The target is a tail tape measure protein, or possibly one domain of it, from a phage of the Enterobacteriaceae.

Target sequence: EYAQSTTELSRMSKRLNISTDDLQEWTYAASQFGIEQEAMADGMKELSMRTAEFIQDGKANADIFQALGLSAADVSKYKNNISGLFEVIQDRISKVQDAGKRQFLADALFGGGLADVGGEFFSQASAGLAALRQEARESGFI

The site is a largely helical surface of mixed nonpolar and charged side chains, and the binder is a helical miniprotein of 73 residues.

Starting binder: MVTREEAIDAIERIAEENGWDLEELKEHGFSPDLDELDDQELKLIARHYARERRAAHGGRSNDDVLRLRAYLA

Backbone model:
Amino acid sequence: EYAQSTTELSRMSKRLNISTDDLQEWTYAASQFGIEQEAMADGMKELSMRTAEFIQDGKANADIFQALGLSAADVSKYKNNISGLFEVIQDRISKVQDAGKRQFLADALFGGGLADVGGEFFSQASAGLAALRQEARESGFI
Amino acid sequence: MVTREEAIDAIERIAEENGWDLEELKEHGFSPDLDELDDQELKLIARHYARERRAAHGGRSNDDVLRLRAYLA
Repeated sequence: EYAQSTTELSRMSKRLNISTDDLQEWTYAASQFGIEQEAMADGMKELSMRTAEFIQDGKANADIFQALGLSAADVSKYKNNISGLFEVIQDRISKVQDAGKRQFLADALFGGGLADVGGEFFSQASAGLAALRQEARESGFI
Repeated sequence: MVTREEAIDAIERIAEENGWDLEELKEHGFSPDLDELDDQELKLIARHYARERRAAHGGRSNDDVLRLRAYLA
């Protein structure tokens, strides 16, 4: 484990208000699809910003969340739980049948950095990603 | 205030201004014929092109970007 990576992980988890364990679980799962830690963390930050805008205004980004079937009330439940919000949104995106539309929606929420490399990741069934995250917990992945 | 037809015209002008081919929408799972989009799809596309136009122009908005933002409001 690199000291620089550990410091950066800690910094990112604090900014995202997510536990280091949760962030590591997601980065482990994403790594199985070739997604680097920085791309994943940046995507979560983008989601957090789009969500905060939506919750505060009720109108900002409404088109994106409505396309995923999520009301402001639905999203507000995750105000302090970015990991849970990411899971819900990833699940909704994975159910969109058209691969191009999945990438389009991911870009709108997570930014191009994650969306451009995350096509396979965003097609995964939620249960499959949950299994990978559990694998990280059980193996002591850091 | 900004109608669906006005939004479609603004999207088409933005695409023409920047040399973007609306056929690219097929790659995103949308009809390139904007008249065929339902209202929700059109709003997603309006957001996309308003954002792309600003990104291509140093963050600056033109009248068409403003029309699209009004349509989305």

On the target, N61, D63, I64, Q66 and A67 form one part of the site and K101, F104 and L105 another, with R50 and D107 nearby. The binder meets them with its third helix, the end of its second, and the loop between. All structures and effects described here are a model's predictions, plausible but untested by experiment. Every swap is made in the binder, and each variant is compared with the template, the best design so far.

The first variant combines F30E, K43Q and L44M. Loop residue F30 rests on the target's K101 and F104; in the third helix, K43 grazes target D63, and L44 lies against D63, I64, A67 and L105. The swaps are predicted to weaken binding greatly. No reliable bound arrangement emerges, perhaps because a carboxylate is a poor substitute for a ring beside target F104.

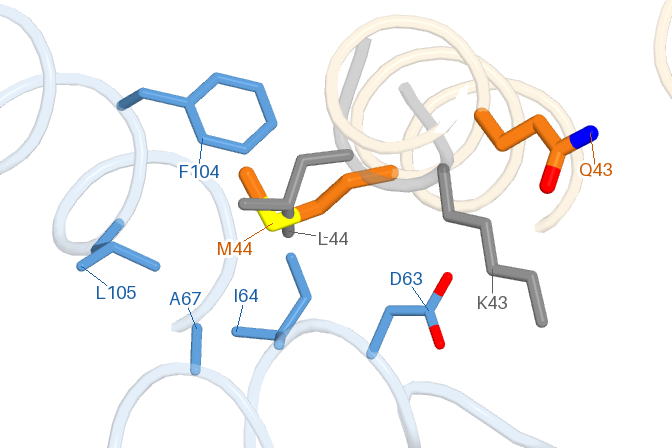
Binder swaps L44M and K43Q near target D63, I64 and A67, with old side chains gray, new ones orange and target residues blue. Dashes in these pictures mark polar contacts in a single prediction; the text follows the consensus of the predictions, so the two can differ.

E27Y and F30I replace a second-helix glutamate that brushes target G100 and the ring that covers target K101 and F104. This variant's predicted affinity falls steeply, and its placement is uncertain. Isoleucine is still nonpolar, so shape may matter at position 30, although the new tyrosine could also be responsible.

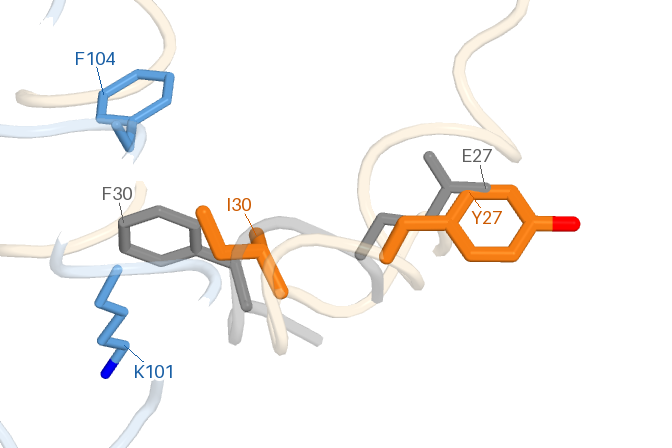
F30I and E27Y beside target K101 and F104.

F30T changes the same ring, while Q40N shortens a third-helix side chain that hydrogen-bonds to the backbone of target D63. The modelled interface is far less stable, with no dependable geometry. Threonine probably covers less of target F104, and asparagine may fall short of the backbone.

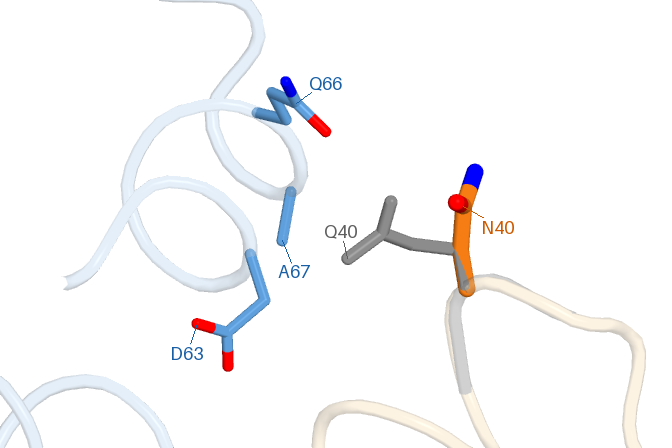
Q40N, laid onto the template's pose, near target D63, Q66 and A67.

E27G, H28K and L44I come together. E27 lies lightly on target G100 and L44 on the patch around target I64, while H28, in the second helix, meets target F104 and shares a backbone hydrogen bond with K101. The swaps are expected to weaken binding sharply, and the new contacts cannot be assigned. Glycine and the β-branched isoleucine both suit helices less well than the residues they replace, which may contribute.

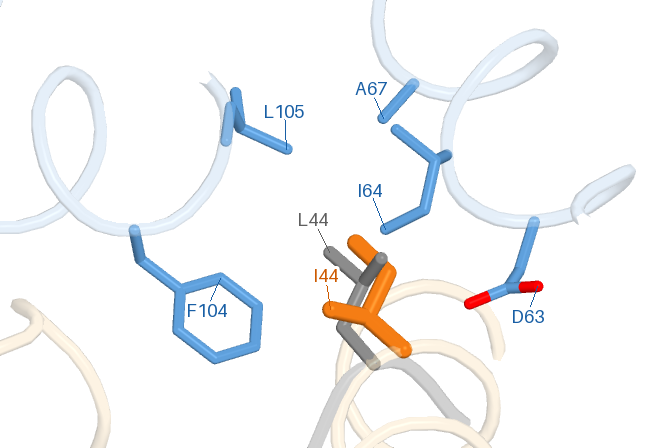
L44I among target D63, I64, A67, F104 and L105.

G29Q alters a loop glycine that skims target D98 and K101. Its partner, R47L, replaces a third-helix arginine that hydrogen-bonds to target N61, lies along D63 and I64, and forms a salt bridge with D63. Computed affinity drops a long way, and the binder finds no convincing position. Leucine's inability to make either polar interaction is a likely cause.

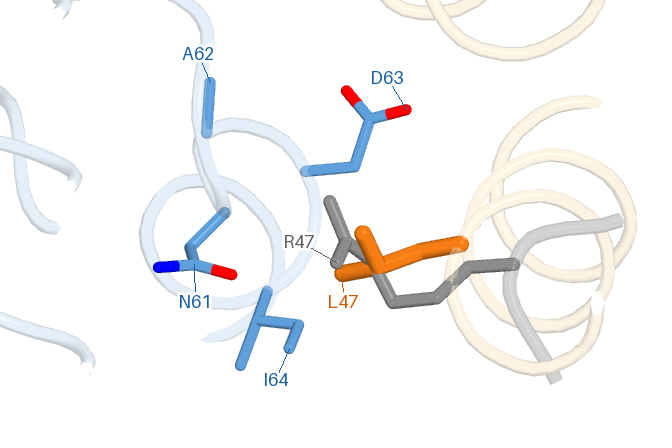
R47L facing target N61, D63 and I64.

H28Y enlarges the ring on target F104, and Q40L exchanges the glutamine bonded to the backbone of target D63 for a hydrocarbon. The interface is predicted to be far more stable, and this variant becomes the template. Y28 keeps the F104 contact and the backbone bond to target K101, while L40 settles against target D63, Q66 and A67. Broader nonpolar contact plausibly outweighs the lost hydrogen bond, though neither swap can be credited alone.

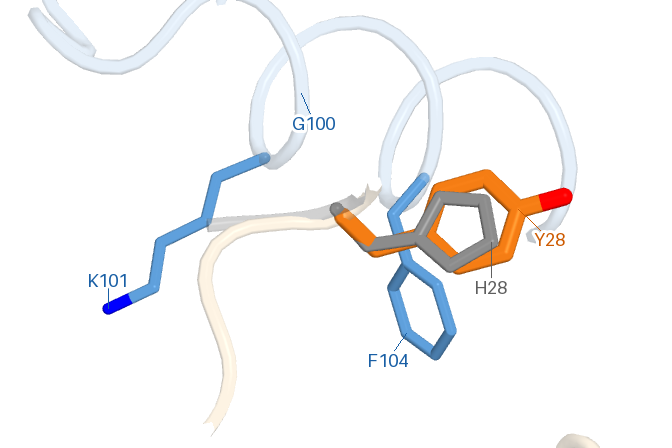
H28Y beside target G100, K101 and F104.

E27Q and K43I change residues at the fringes of target G100 and D63, and L44Q changes the leucine now seated on target D63, I64 and A67. Together they greatly weaken modelled binding, leaving no trustworthy pose. An amide at position 44 would probably shed water without finding enough polar partners.

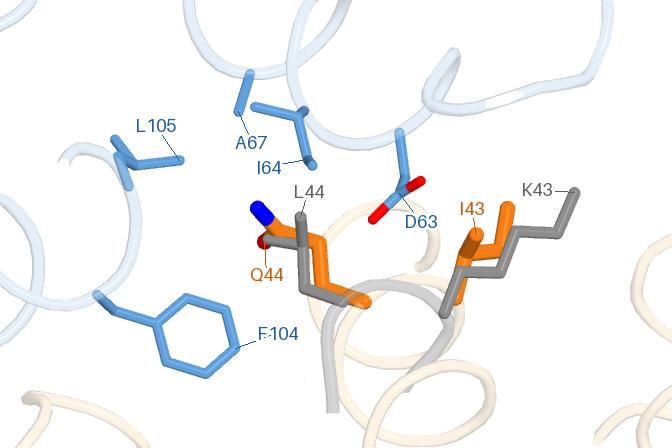
L44Q and K43I near target D63, I64 and A67.

E12K and R51E each reverse a charge. E12, in the first helix, has no lasting contact with the target; R51, in the third, pairs with target D107 in the starting design. Predicted affinity increases, and both swaps enter the template. E51 forms a salt bridge with target R50, while K12 stays clear of the interface. The new pair is the likelier source of the gain, and it may offset the repulsion from binder R47, which now also lies near R50.

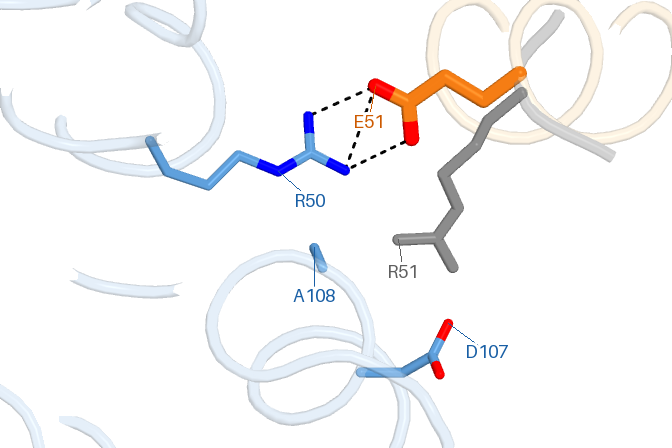
R51E with target R50, D107 and A108.

Y28H restores histidine against target F104, D35E lengthens a loop residue outside the interface, and R47S shortens the arginine that engages target N61, D63 and I64. The computed interface is much less stable. H28 retains the tyrosine's contacts and E35 makes no steady ones, but S47 only just reaches target D63. The interactions lost at position 47 offer the most visible explanation.

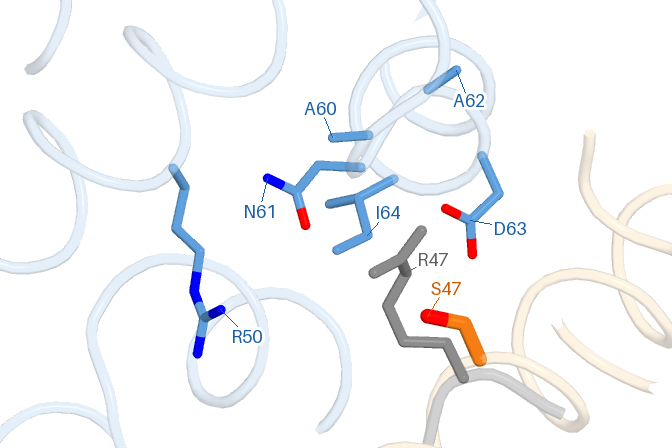
R47S near target R50, N61, D63 and I64.

L44R and H48Y both fall in the third helix, where L44 now touches target D63, I64, A67 and F104, and H48 leans on that same phenylalanine. The pair is predicted to weaken binding severely, and no well-defined complex results. A charge in the leucine's largely nonpolar seat is probably costly, and tyrosine may add crowding.

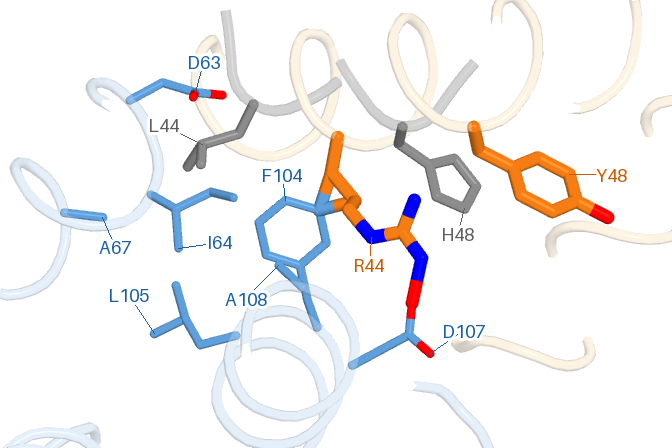
L44R and H48Y against target I64, A67, F104 and L105.

Y28W puts a larger ring at the contact with target F104, and E51M replaces the partner of target R50. The variant's expected affinity decreases. W28 makes the same contacts as tyrosine, but M51 has no steady partner, and binder L44 loses touch with target A67. Binder R47 no longer sits close to R50, yet that relief apparently does not repay the lost salt bridge and packing.

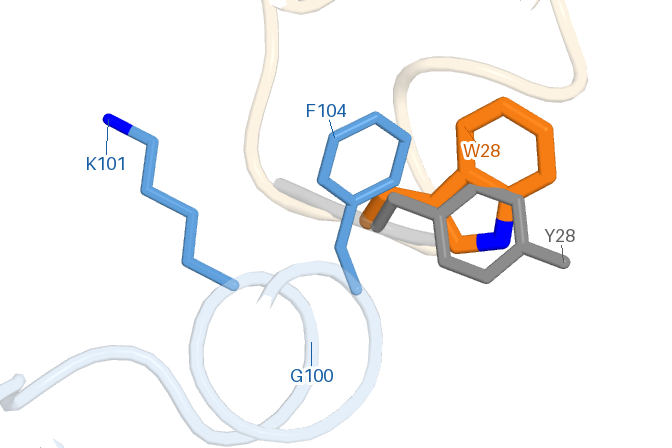
Y28W beside target G100, K101 and F104.

G29Y and R47Y place tyrosines at the glycine bordering target D98, G100 and K101 and at the arginine bonded to target N61 and D63. The interface is modelled as far less stable, and the binder cannot be placed with confidence. A neutral, rigid ring may fit poorly where arginine lies, or the loop may need glycine's flexibility.

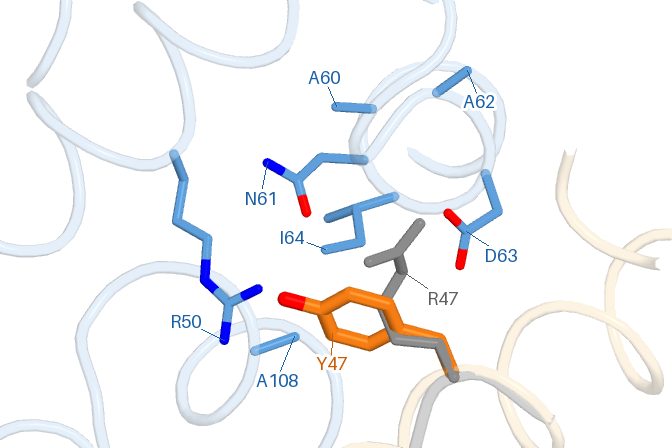
R47Y, overlaid on the template's pose, near target R50, N61, D63 and I64.

Y28I, L44R and R47Y change the ring on target F104, the leucine spanning target I64 and F104, and the arginine paired with target D63. They are predicted to weaken binding by a wide margin. With three contact residues altered and no credible pose, the loss cannot be apportioned.

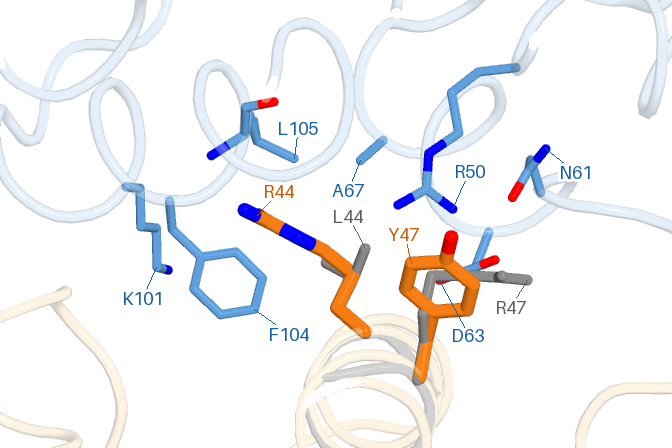
R47Y and L44R, superposed on the template's pose, with target N61, D63, A67 and F104.

Y28A and L40S trim the side chains on target F104 and on target D63, Q66 and A67, while A73Y enlarges the binder's terminal residue, which grazes target K59. Modelled affinity decreases sharply. A28 keeps the backbone bond and still touches F104, but S40 scarcely meets A67, and binder L44 leaves target I64. Y73 gains a hydrogen bond to target D57 and rests on D57 and K59, and binder L72 reaches target D63. These additions at the tail seem unable to make up for thinner packing at the centre.

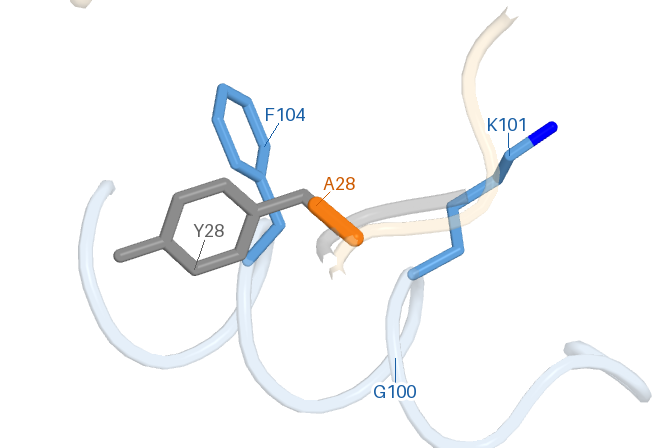
Y28A beside target G100, K101 and F104.

Y28K and R47K substitute lysines for the ring on target F104 and the arginine at target N61, D63 and I64. The predicted interface is much less stable. K28 keeps the tyrosine's partners. K47 still bonds to N61 and touches I64, but it loses D63 while remaining near the like charge of target R50. This suggests that positive charge alone is insufficient at position 47, though losing the ring at 28 may also count.

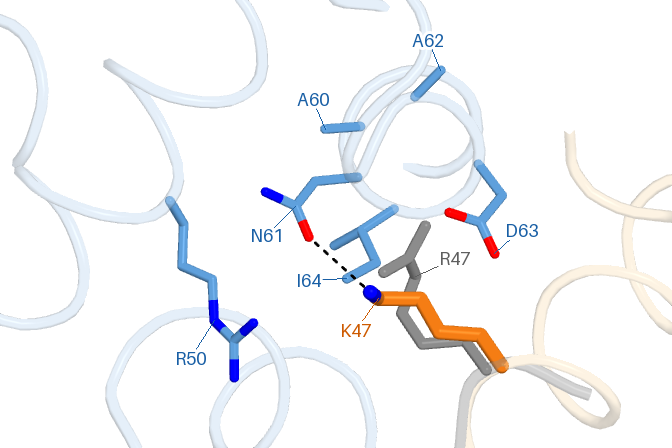
R47K near target R50, N61, D63 and I64.

R47H changes that same arginine, together with E52K, at a third-helix position with no steady contact, and A73Q, at the edge of target K59. The swaps are predicted to strengthen binding, and all three are kept. H47 hydrogen-bonds to target N61 and D63 and nestles against both and I64; K52 and Q73 gain no contacts. A mostly neutral histidine plausibly preserves the polar network without repelling target R50, although its effect is not isolated.

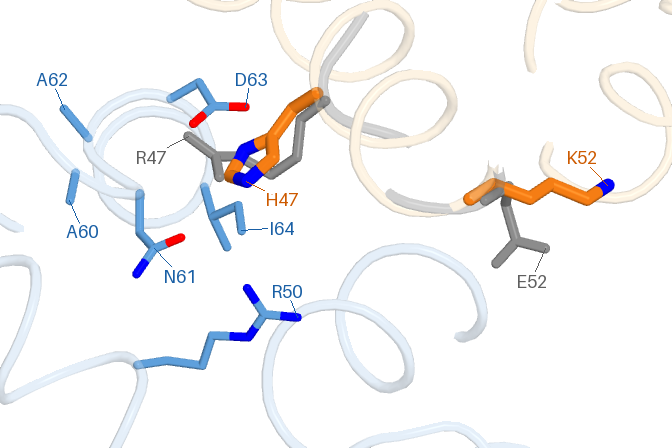
R47H and E52K with target R50, N61, D63 and I64.

This variant is the best overall, and is predicted to bind far better than the starting design. It carries E12K, H28Y, Q40L, R47H, R51E, E52K and A73Q.

Final binder: MVTREEAIDAIKRIAEENGWDLEELKEYGFSPDLDELDDLELKLIAHHYAEKRRAAHGGRSNDDVLRLRAYLQ

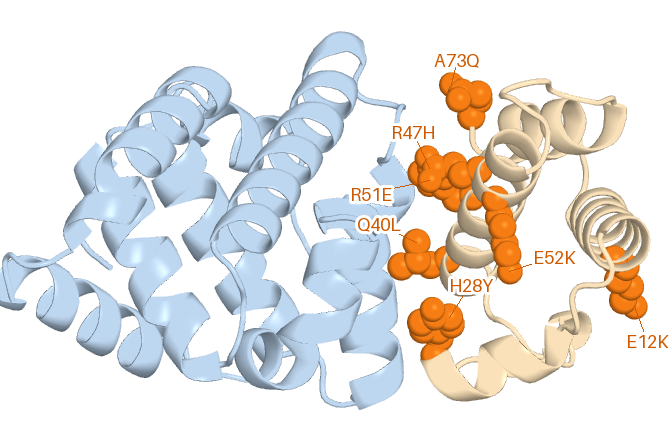
The whole final complex, with the target pale blue, the binder pale orange and side chains that differ from the start as orange spheres.

The predictions favor a binder that surrounds target F104 with rings and nonpolar side chains, here Y28, F30, L44, I45 and H48, and extends that cover toward target A67 with leucine at 40. Polar partners line this core: the binder's E41 and the backbone of residue 28 hold target K101, histidine at 47 bonds to both N61 and D63 of the target, and glutamate at 51 pairs with target R50.

They disfavor replacing the binder's G29, F30 or L44, shrinking positions 28 and 40, and giving position 47 a side chain that cannot engage both of its polar partners. Extra contacts at the tail appear to be no substitute for the core. Because every variant combines swaps, these preferences are inferred from the pattern across variants and remain unproven for any single position.